# Reading an antibody interface with a LexA DNA-binding domain protein

Let's begin with our starting design, an antibody Fv that rests its heavy-chain loops against a LexA repressor DNA-binding domain-containing protein from Symbiobacterium. Every structure and binding effect here, however plausible, is computed rather than measured.

Target: MTTSYADEALIDSLQRTNARLQEENRLLRQMLNLTPAQRRVYQAIAELEQELGYAPTLRQVADRAGLRSTATVHAHLQRLLQAGVIRRASRTVGYTTRGQAS

Starting design: VH: QVQLLESGGKLVKPGGSLRLSCAASGFPISFFYNIWIRQAPGKGLEWISYINISGDRIIYADSLMGRFTISRDNAKNSLYLQMNSLRTEDTAVYYCARSLFELTSSGRLVRVMSHWGQGTLVTVSS VL: DIVMTQSPLSLPVTPGEPASISCRSSQSLVSSDGKNYLEWYLQKPGQSPQLLIYLASNRFSGVPDRFSGSGSGTDFTLKISRVEAEDAGVYYCMQSLLSPRTFGGGTKVEIK

This is the structural model for those sequences.
Amino acid sequence: MTTSYADEALIDSLQRTNARLQEENRLLRQMLNLTPAQRRVYQAIAELEQELGYAPTLRQVADRAGLRSTATVHAHLQRLLQAGVIRRASRTVGYTTRGQAS
Amino acid sequence: QVQLLESGGKLVKPGGSLRLSCAASGFPISFFYNIWIRQAPGKGLEWISYINISGDRIIYADSLMGRFTISRDNAKNSLYLQMNSLRTEDTAVYYCARSLFELTSSGRLVRVMSHWGQGTLVTVSS
Amino acid sequence: DIVMTQSPLSLPVTPGEPASISCRSSQSLVSSDGKNYLEWYLQKPGQSPQLLIYLASNRFSGVPDRFSGSGSGTDFTLKISRVEAEDAGVYYCMQSLLSPRTFGGGTKVEIK
Repeated sequence: MTTSYADEALIDSLQRTNARLQEENRLLRQMLNLTPAQRRVYQAIAELEQELGYAPTLRQVADRAGLRSTATVHAHLQRLLQAGVIRRASRTVGYTTRGQAS
Repeated sequence: QVQLLESGGKLVKPGGSLRLSCAASGFPISFFYNIWIRQAPGKGLEWISYINISGDRIIYADSLMGRFTISRDNAKNSLYLQMNSLRTEDTAVYYCARSLFELTSSGRLVRVMSHWGQGTLVTVSS
Repeated sequence: DIVMTQSPLSLPVTPGEPASISCRSSQSLVSSDGKNYLEWYLQKPGQSPQLLIYLASNRFSGVPDRFSGSGSGTDFTLKISRVEAEDAGVYYCMQSLLSPRTFGGGTKVEIK
């Protein structure tokens, strides 16, 4: 059995496409699996931003979402970021070692 | 891939009606803000309609004069623009766009139109 | 509605040279949070618009460092430090402070 150069290029392309689709599926599942509390935090952010015209504070989000602690809001925000519902700015400059991951 | 694909643009006579579609892929459309923007031939961009995440707040540009209706079908992951009583000045390429929050390094959330479709052409002419 | 005015309307540029585009708003774009709600978009020939800059000076993901935004209040500038061929197209500013959002009339950047 002989694999041509063109066949290997096609296999590589399909493998890259498959890996990308699997990652997209993983992210979509994370969005669909947000807890009611996480969704409420997201809704509170959107409602407050619309009312204020700018980003709410964590305290404002906590109050709107019915949460006592801004630490809880912060934890939910990290999960919203992980699910890709909210996005971290990619051009933020800082001196950090975290950029070597992945 | 996050993608938006508009369809349904065609030639329609003045006074006619047309429904545009925007199919979303790579994300659930109900998790984000959805916007319609248009561009008349040789002209600039015009923001025309918006629907929020929950779907309970909808805003139209005053220039539409109640002739257009934005809607969203979450099961089909699609956004729609129903256009009625079309006029020649409605001739344009129609884009759909998605807005999401970006978290800046200062901890600010800012809503931005991060992704646009390729557009679909509507021509209103006799 | 907030009127957005751009200049120049057309800007021929030699590759490798800087380019500067001005945008003025009919009222201040500063919100009570002190930030300027001004965005810049590029529409390349035959393509849909793409976001370049938000909050007057923040580059969107994937936007090259040669693009920078500045200004405040009612006067804003987009600069391209060294124009490349793929930078050709029509540039639009947009205010994101009030609904409806409104765009400037555009500045066509041509590579000579």

Numbering runs sequentially along each chain. Binder residues are marked VH or VL, and unmarked residues belong to the target.

CDR-H1 lies against helical L28 and M31. CDR-H3 covers the helix carrying I45 and E49, makes backbone hydrogen bonds to loop residues R87 and A89, and forms salt bridges from VH E102 to R87 and from VH R111 to E49. The light chain meets Y54 and R87. Each mutant is compared with the parent sequence, meaning the best design so far.

## 1. VH L103->Y

VH L103, in CDR-H3, touches L81 and R88, and its backbone pairs with R87 and A89. In the tyrosine mutant, the predicted interaction is preserved, and we keep the parent sequence. The ring lies against L77 and L81, and the backbone bonds survive, which probably matters more than the exact side chain.

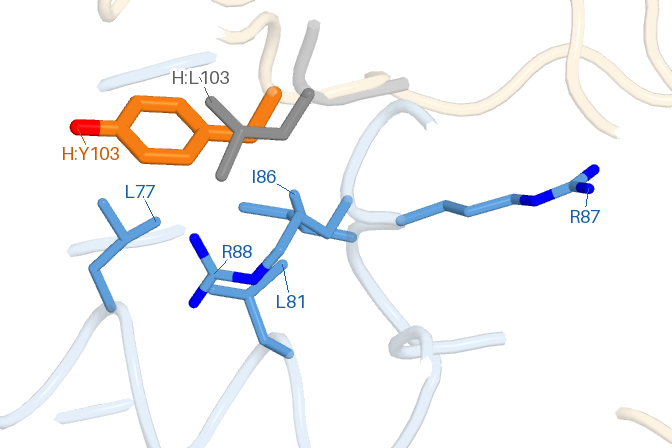
VH L103->Y near L77, L81 and R88, with the old side chain gray, the new one orange and target residues blue. The close-ups each come from a single predicted structure, whose polar contacts are dashed; the text follows the consensus of the predictions, so the two can differ.

## 2. VH F101->K

Nearby, VH F101 nestles among Y42, I45, A46, E49 and I86, with a backbone bond to R87. Introducing lysine is expected to lower binding sharply. No reliable complex emerges. Although E49 offers an opposite charge, a flexible, charged chain seems a poor replacement for a ring on this largely nonpolar patch.

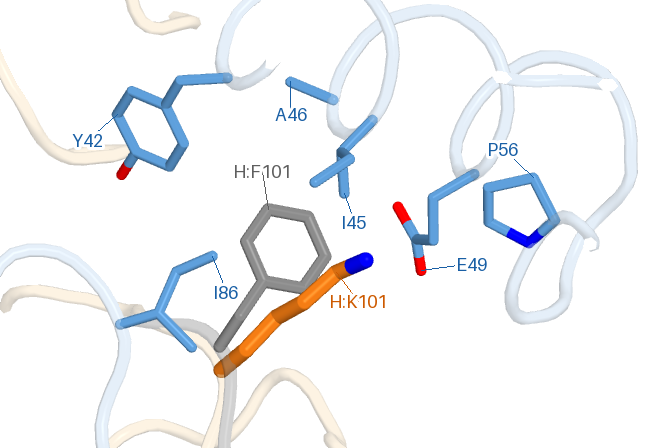
VH F101->K, overlaid on the parent pose, with Y42, I45 and E49.

## 3. VH F101->D

Now aspartate replaces that same ring beside I45 and E49. Against the target, this mutant is predicted to perform far worse than the parent sequence. Again we have no trustworthy pose. Aspartate is short and would put negative charge near E49, but since both charges fare badly, losing the ring is the likelier common cause.

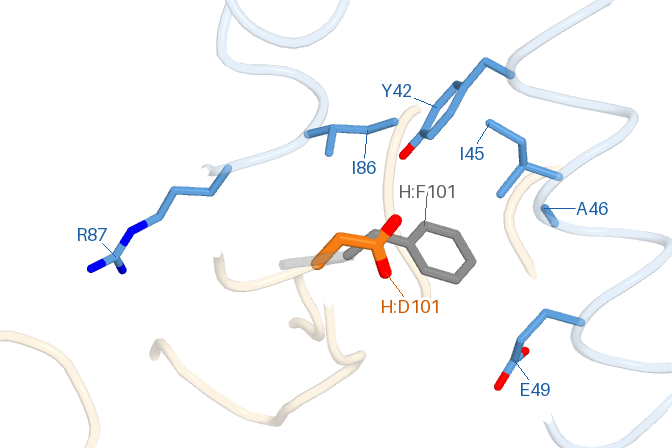
VH F101->D, overlaid on the parent pose, with I45, E49 and I86.

## 4. VH F32->Y + VH R108->F

VH F32, in CDR-H1, contacts M31 and V85, while VH R108, in CDR-H3, grazes Y54 and A55. Where both substitutions are made, predicted affinity drops. The tyrosine keeps the packing and hydrogen-bonds to the G84 backbone, and VH R111 gains packing on E49, but the new phenylalanine finds no stable partner. An unused greasy ring may be costly, though we cannot separate the two substitutions.

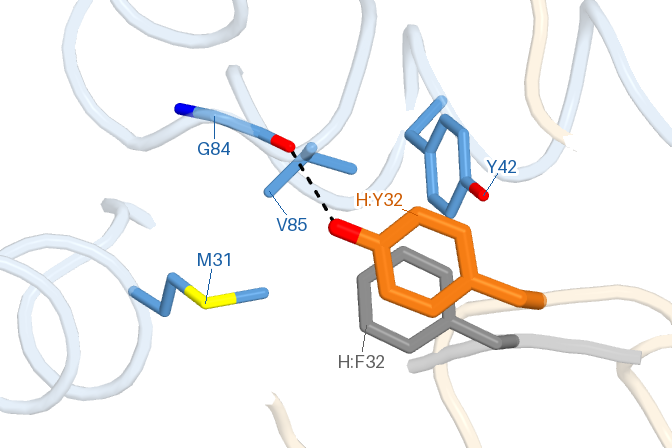
VH F32->Y beside M31, G84 and V85.

## 5. VH F27->Y

VH F27, in CDR-H1, only brushes L28. Tyrosine leaves us with an equally good predicted binder, so the parent sequence stands. The ring now lightly touches both L28 and M31, and there appears to be room for its hydroxyl.

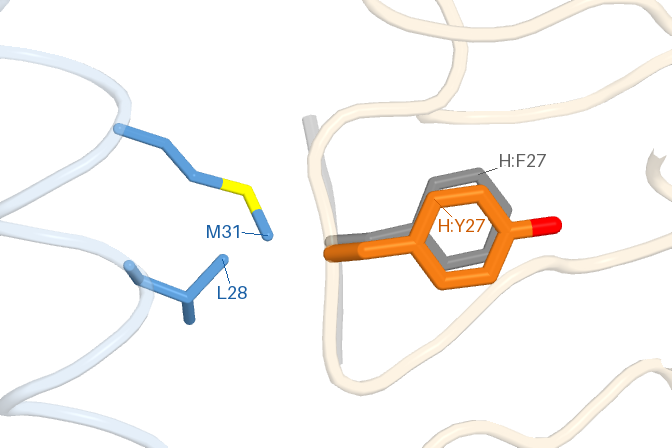
VH F27->Y beside L28 and M31.

## 6. VL F60->T

Over in CDR-L2, VL F60 rests against R87. The threonine mutant is predicted to bind better, and it becomes the parent sequence. Threonine hardly reaches R87, and the pose shifts. The contacts alone don't explain the gain; perhaps removing the ring lets the Fv settle more comfortably.

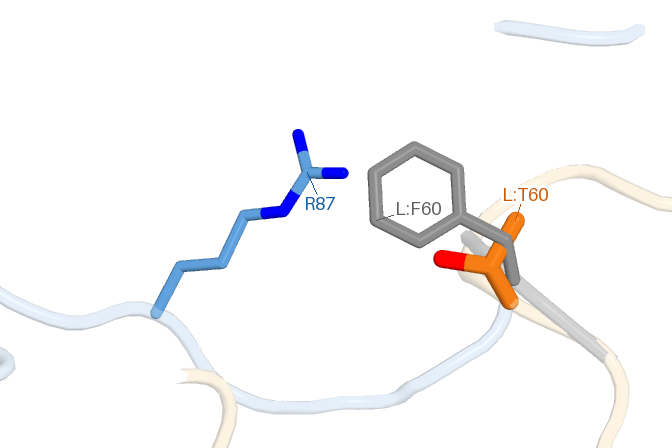
VL F60->T beside R87, with the earlier binder overlaid on the new pose.

## 7. VH F101->L

Back to VH F101 and its seat by I45, A46 and I86, this time with leucine. In this mutant, the predicted interaction is greatly weakened, and no convincing pose remains. Notice that leucine is hydrophobic too. The site apparently needs the size or flat shape of the ring as well.

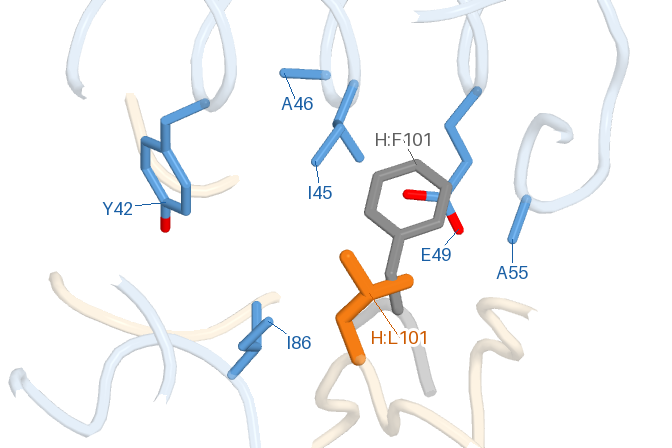
VH F101->L among Y42, I45, A46 and I86.

## 8. VL S31->H

VL S31, in CDR-L1, sits against Y54. Introducing histidine is expected to leave binding intact, and we don't carry it forward. Histidine retains the Y54 contact and hydrogen-bonds to the L52 backbone. That bond may simply replace one to water, for little net gain.

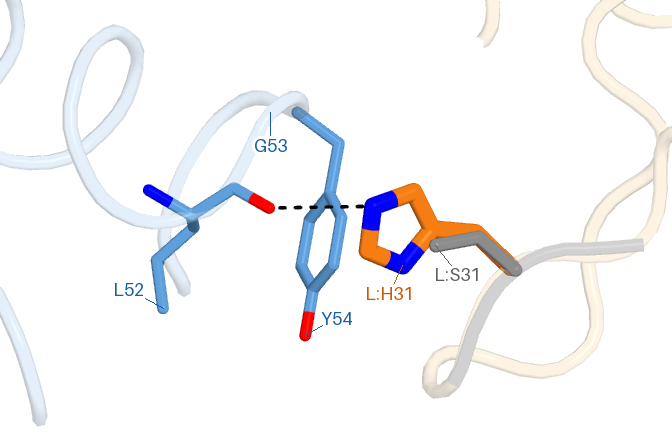
VL S31->H beside L52, G53 and Y54.

## 9. VH F101->G

Glycine removes the VH F101 side chain from the helix face around I45 altogether. This mutant is predicted to perform far worse than the parent sequence, and its placement is uncertain. Glycine could in principle still bond to R87, so the backbone alone seems insufficient here.

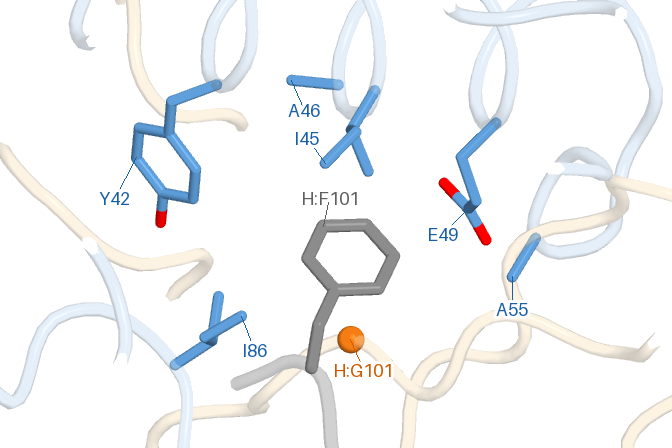
VH F101->G, overlaid on the parent pose, with I45, A46 and I86.

## 10. VH L103->E + VL S31->R

In the parent sequence, VH L103 pairs with the R87 and A89 backbone, and VL S31 touches Y54. Where these substitutions are made, predicted affinity falls steeply. The pose shifts, yet the contacts look attractive: glutamate keeps the backbone bonds and forms a salt bridge to R88, while arginine lies against G53 and Y54 and bonds to the G53 backbone. Stripping water from the new charges may cost more than they return, but either substitution could be responsible.

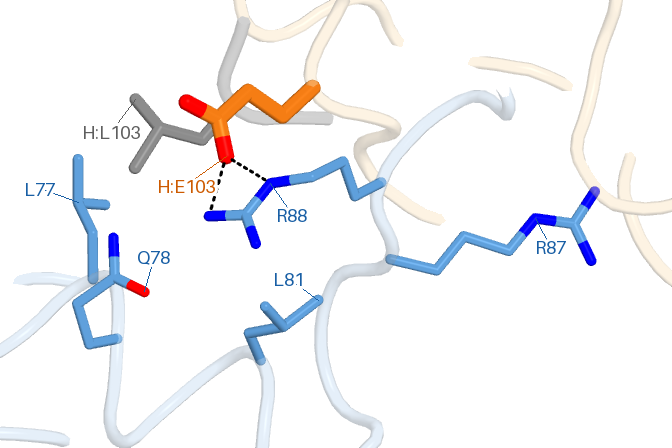
VH L103->E near L77, L81 and R88.

## 11. VH P28->I + VH F31->M

Both positions are in CDR-H1. VH P28 touches L28 and M31; VH F31 contacts M31, L32, L34, R39 and V85, with a backbone bond to Y42. The pair leaves us with a stronger predicted binder, our new parent sequence. Isoleucine extends the packing to L32, while methionine keeps only V85 and the Y42 bond. A branched aliphatic side chain plausibly suits this greasy helix, though neither substitution is tested alone.

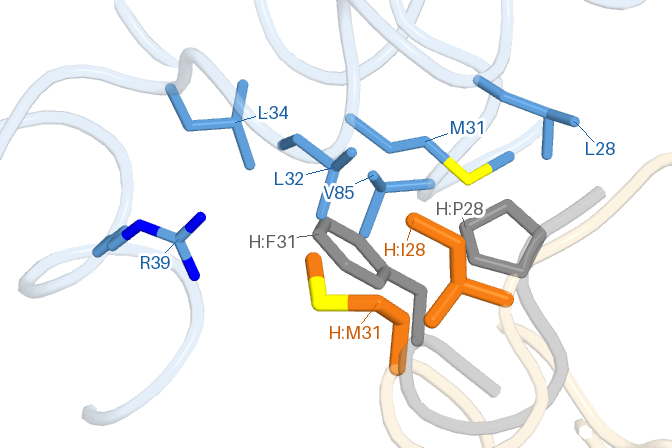
VH P28->I + VH F31->M near L28, M31, L32 and V85.

## 12. VH F101->P + VH L103->F

VH F101 now contacts I45, E49, A55 and I86 and bonds to R87, while VH L103 keeps its backbone pairing. The double mutant is predicted to bind far worse, with no dependable pose. Proline lacks both the aromatic ring and the backbone NH. Since VH 103 earlier accepts tyrosine, proline is the likelier culprit, though this pair can't prove it.

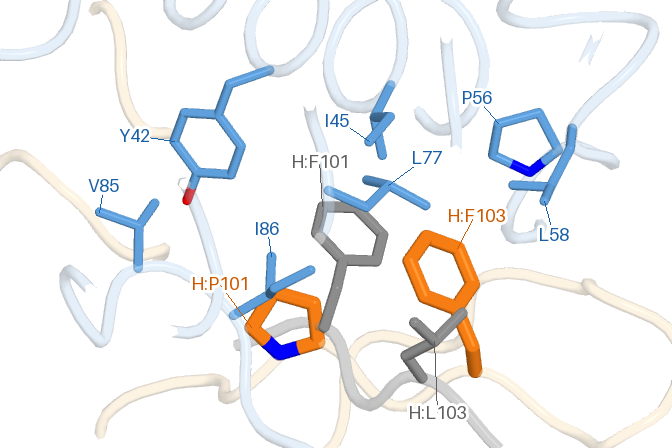
VH F101->P + VH L103->F, overlaid on the parent pose, with I45, L77 and I86.

## 13. VH F27->N

VH F27 makes only glancing contact with L28 and M31. In the asparagine mutant, the predicted interaction is severely weakened, and no credible pose is found. Such light contacts hardly explain that. Because tyrosine is tolerated, an aromatic ring here may hold CDR-H1 in shape.

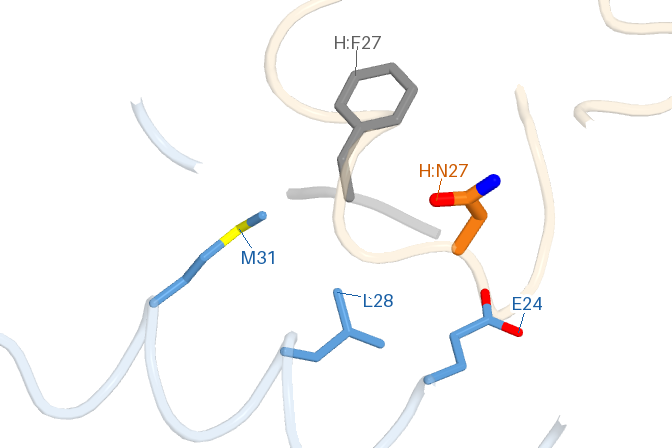
VH F27->N, overlaid on the parent pose, with E24, L28 and M31.

## 14. VH Y33->L + VL S32->T

VH Y33, in CDR-H1, skims A46 and E49, and VL S32, in CDR-L1, hydrogen-bonds to Y54. Introducing both substitutions is expected to lower binding. Leucine has no consistent contact, and threonine merely brushes Y54. Around them, VH Y50 takes over the Q50 hydrogen bond from VH N52, VL S31 bonds to Y54, and VL D33 loses its packing there. The rearranged network presumably fits less well, though we can't apportion the loss.

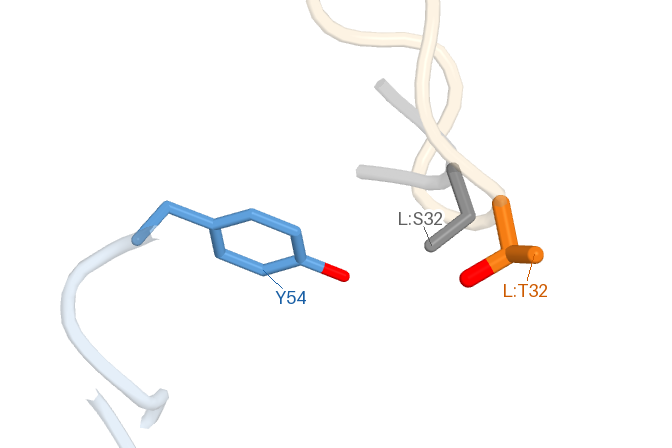
VL S32->T beside Y54.

## 15. VH L109->F

VH L109, in CDR-H3, touches I45. Against the target, the phenylalanine mutant is predicted to perform far better than the parent sequence, and we keep it. The ring reaches into a pocket lined by I45, P56, T57, L58, V61 and L77, and its backbone pairs with P56. Its neighbours join in: VH G107 bonds to the L58 backbone, VH R108 meets T57, and VH V110 meets A55. Although VH F101 lets go of I86 and VL S31 of Y54, filling this pocket seems to seat the whole loop.

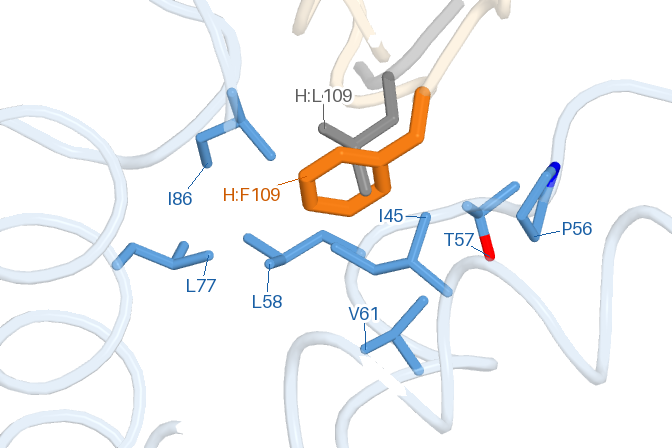
VH L109->F among I45, P56, L58, V61 and L77.

## What this target wants

Our best design carries VH P28->I + VH F31->M + VH L109->F + VL F60->T. It has a confidently modelled interface and is predicted to bind far better than the start.

Final design: VH: QVQLLESGGKLVKPGGSLRLSCAASGFIISMFYNIWIRQAPGKGLEWISYINISGDRIIYADSLMGRFTISRDNAKNSLYLQMNSLRTEDTAVYYCARSLFELTSSGRFVRVMSHWGQGTLVTVSS VL: DIVMTQSPLSLPVTPGEPASISCRSSQSLVSSDGKNYLEWYLQKPGQSPQLLIYLASNRTSGVPDRFSGSGSGTDFTLKISRVEAEDAGVYYCMQSLLSPRTFGGGTKVEIK

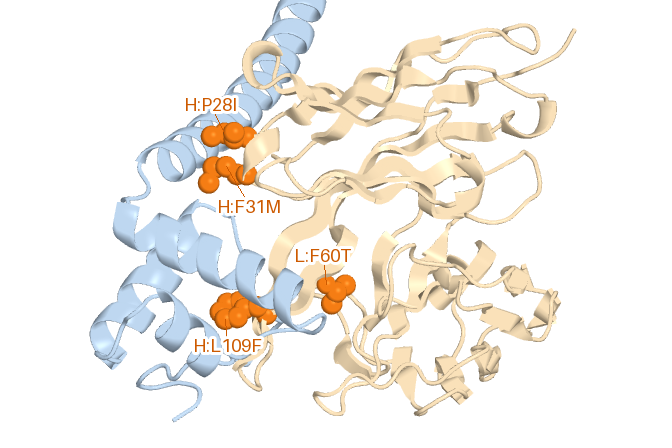
The final complex, with the target pale blue, the binder pale orange and the changed side chains as orange spheres.

The predictions favor a CDR-H3 anchored by phenylalanines, VH F101 against I45, A46 and E49, and VH F109 in the pocket by L58, V61 and L77. Around them, the loop pairs its backbone with P56, L58, R87 and A89 and keeps its salt bridges to R87 and E49. VH 103 accepts leucine or tyrosine.

In CDR-H1, the predictions favor an aromatic at VH 27, with VH I28 and VH M31 together facing the nonpolar surface around M31, L32 and V85. In the light chain, they prefer a small polar threonine at VL 60, which hydrogen-bonds to R87 in the final model.

They argue against trading the VH 101 ring for a charged, aliphatic or absent side chain, and against asparagine at VH 27. Be wary, too, of adding hydrogen bonds or charges for their own sake: here, the largest predicted gain comes with filling a hydrophobic pocket.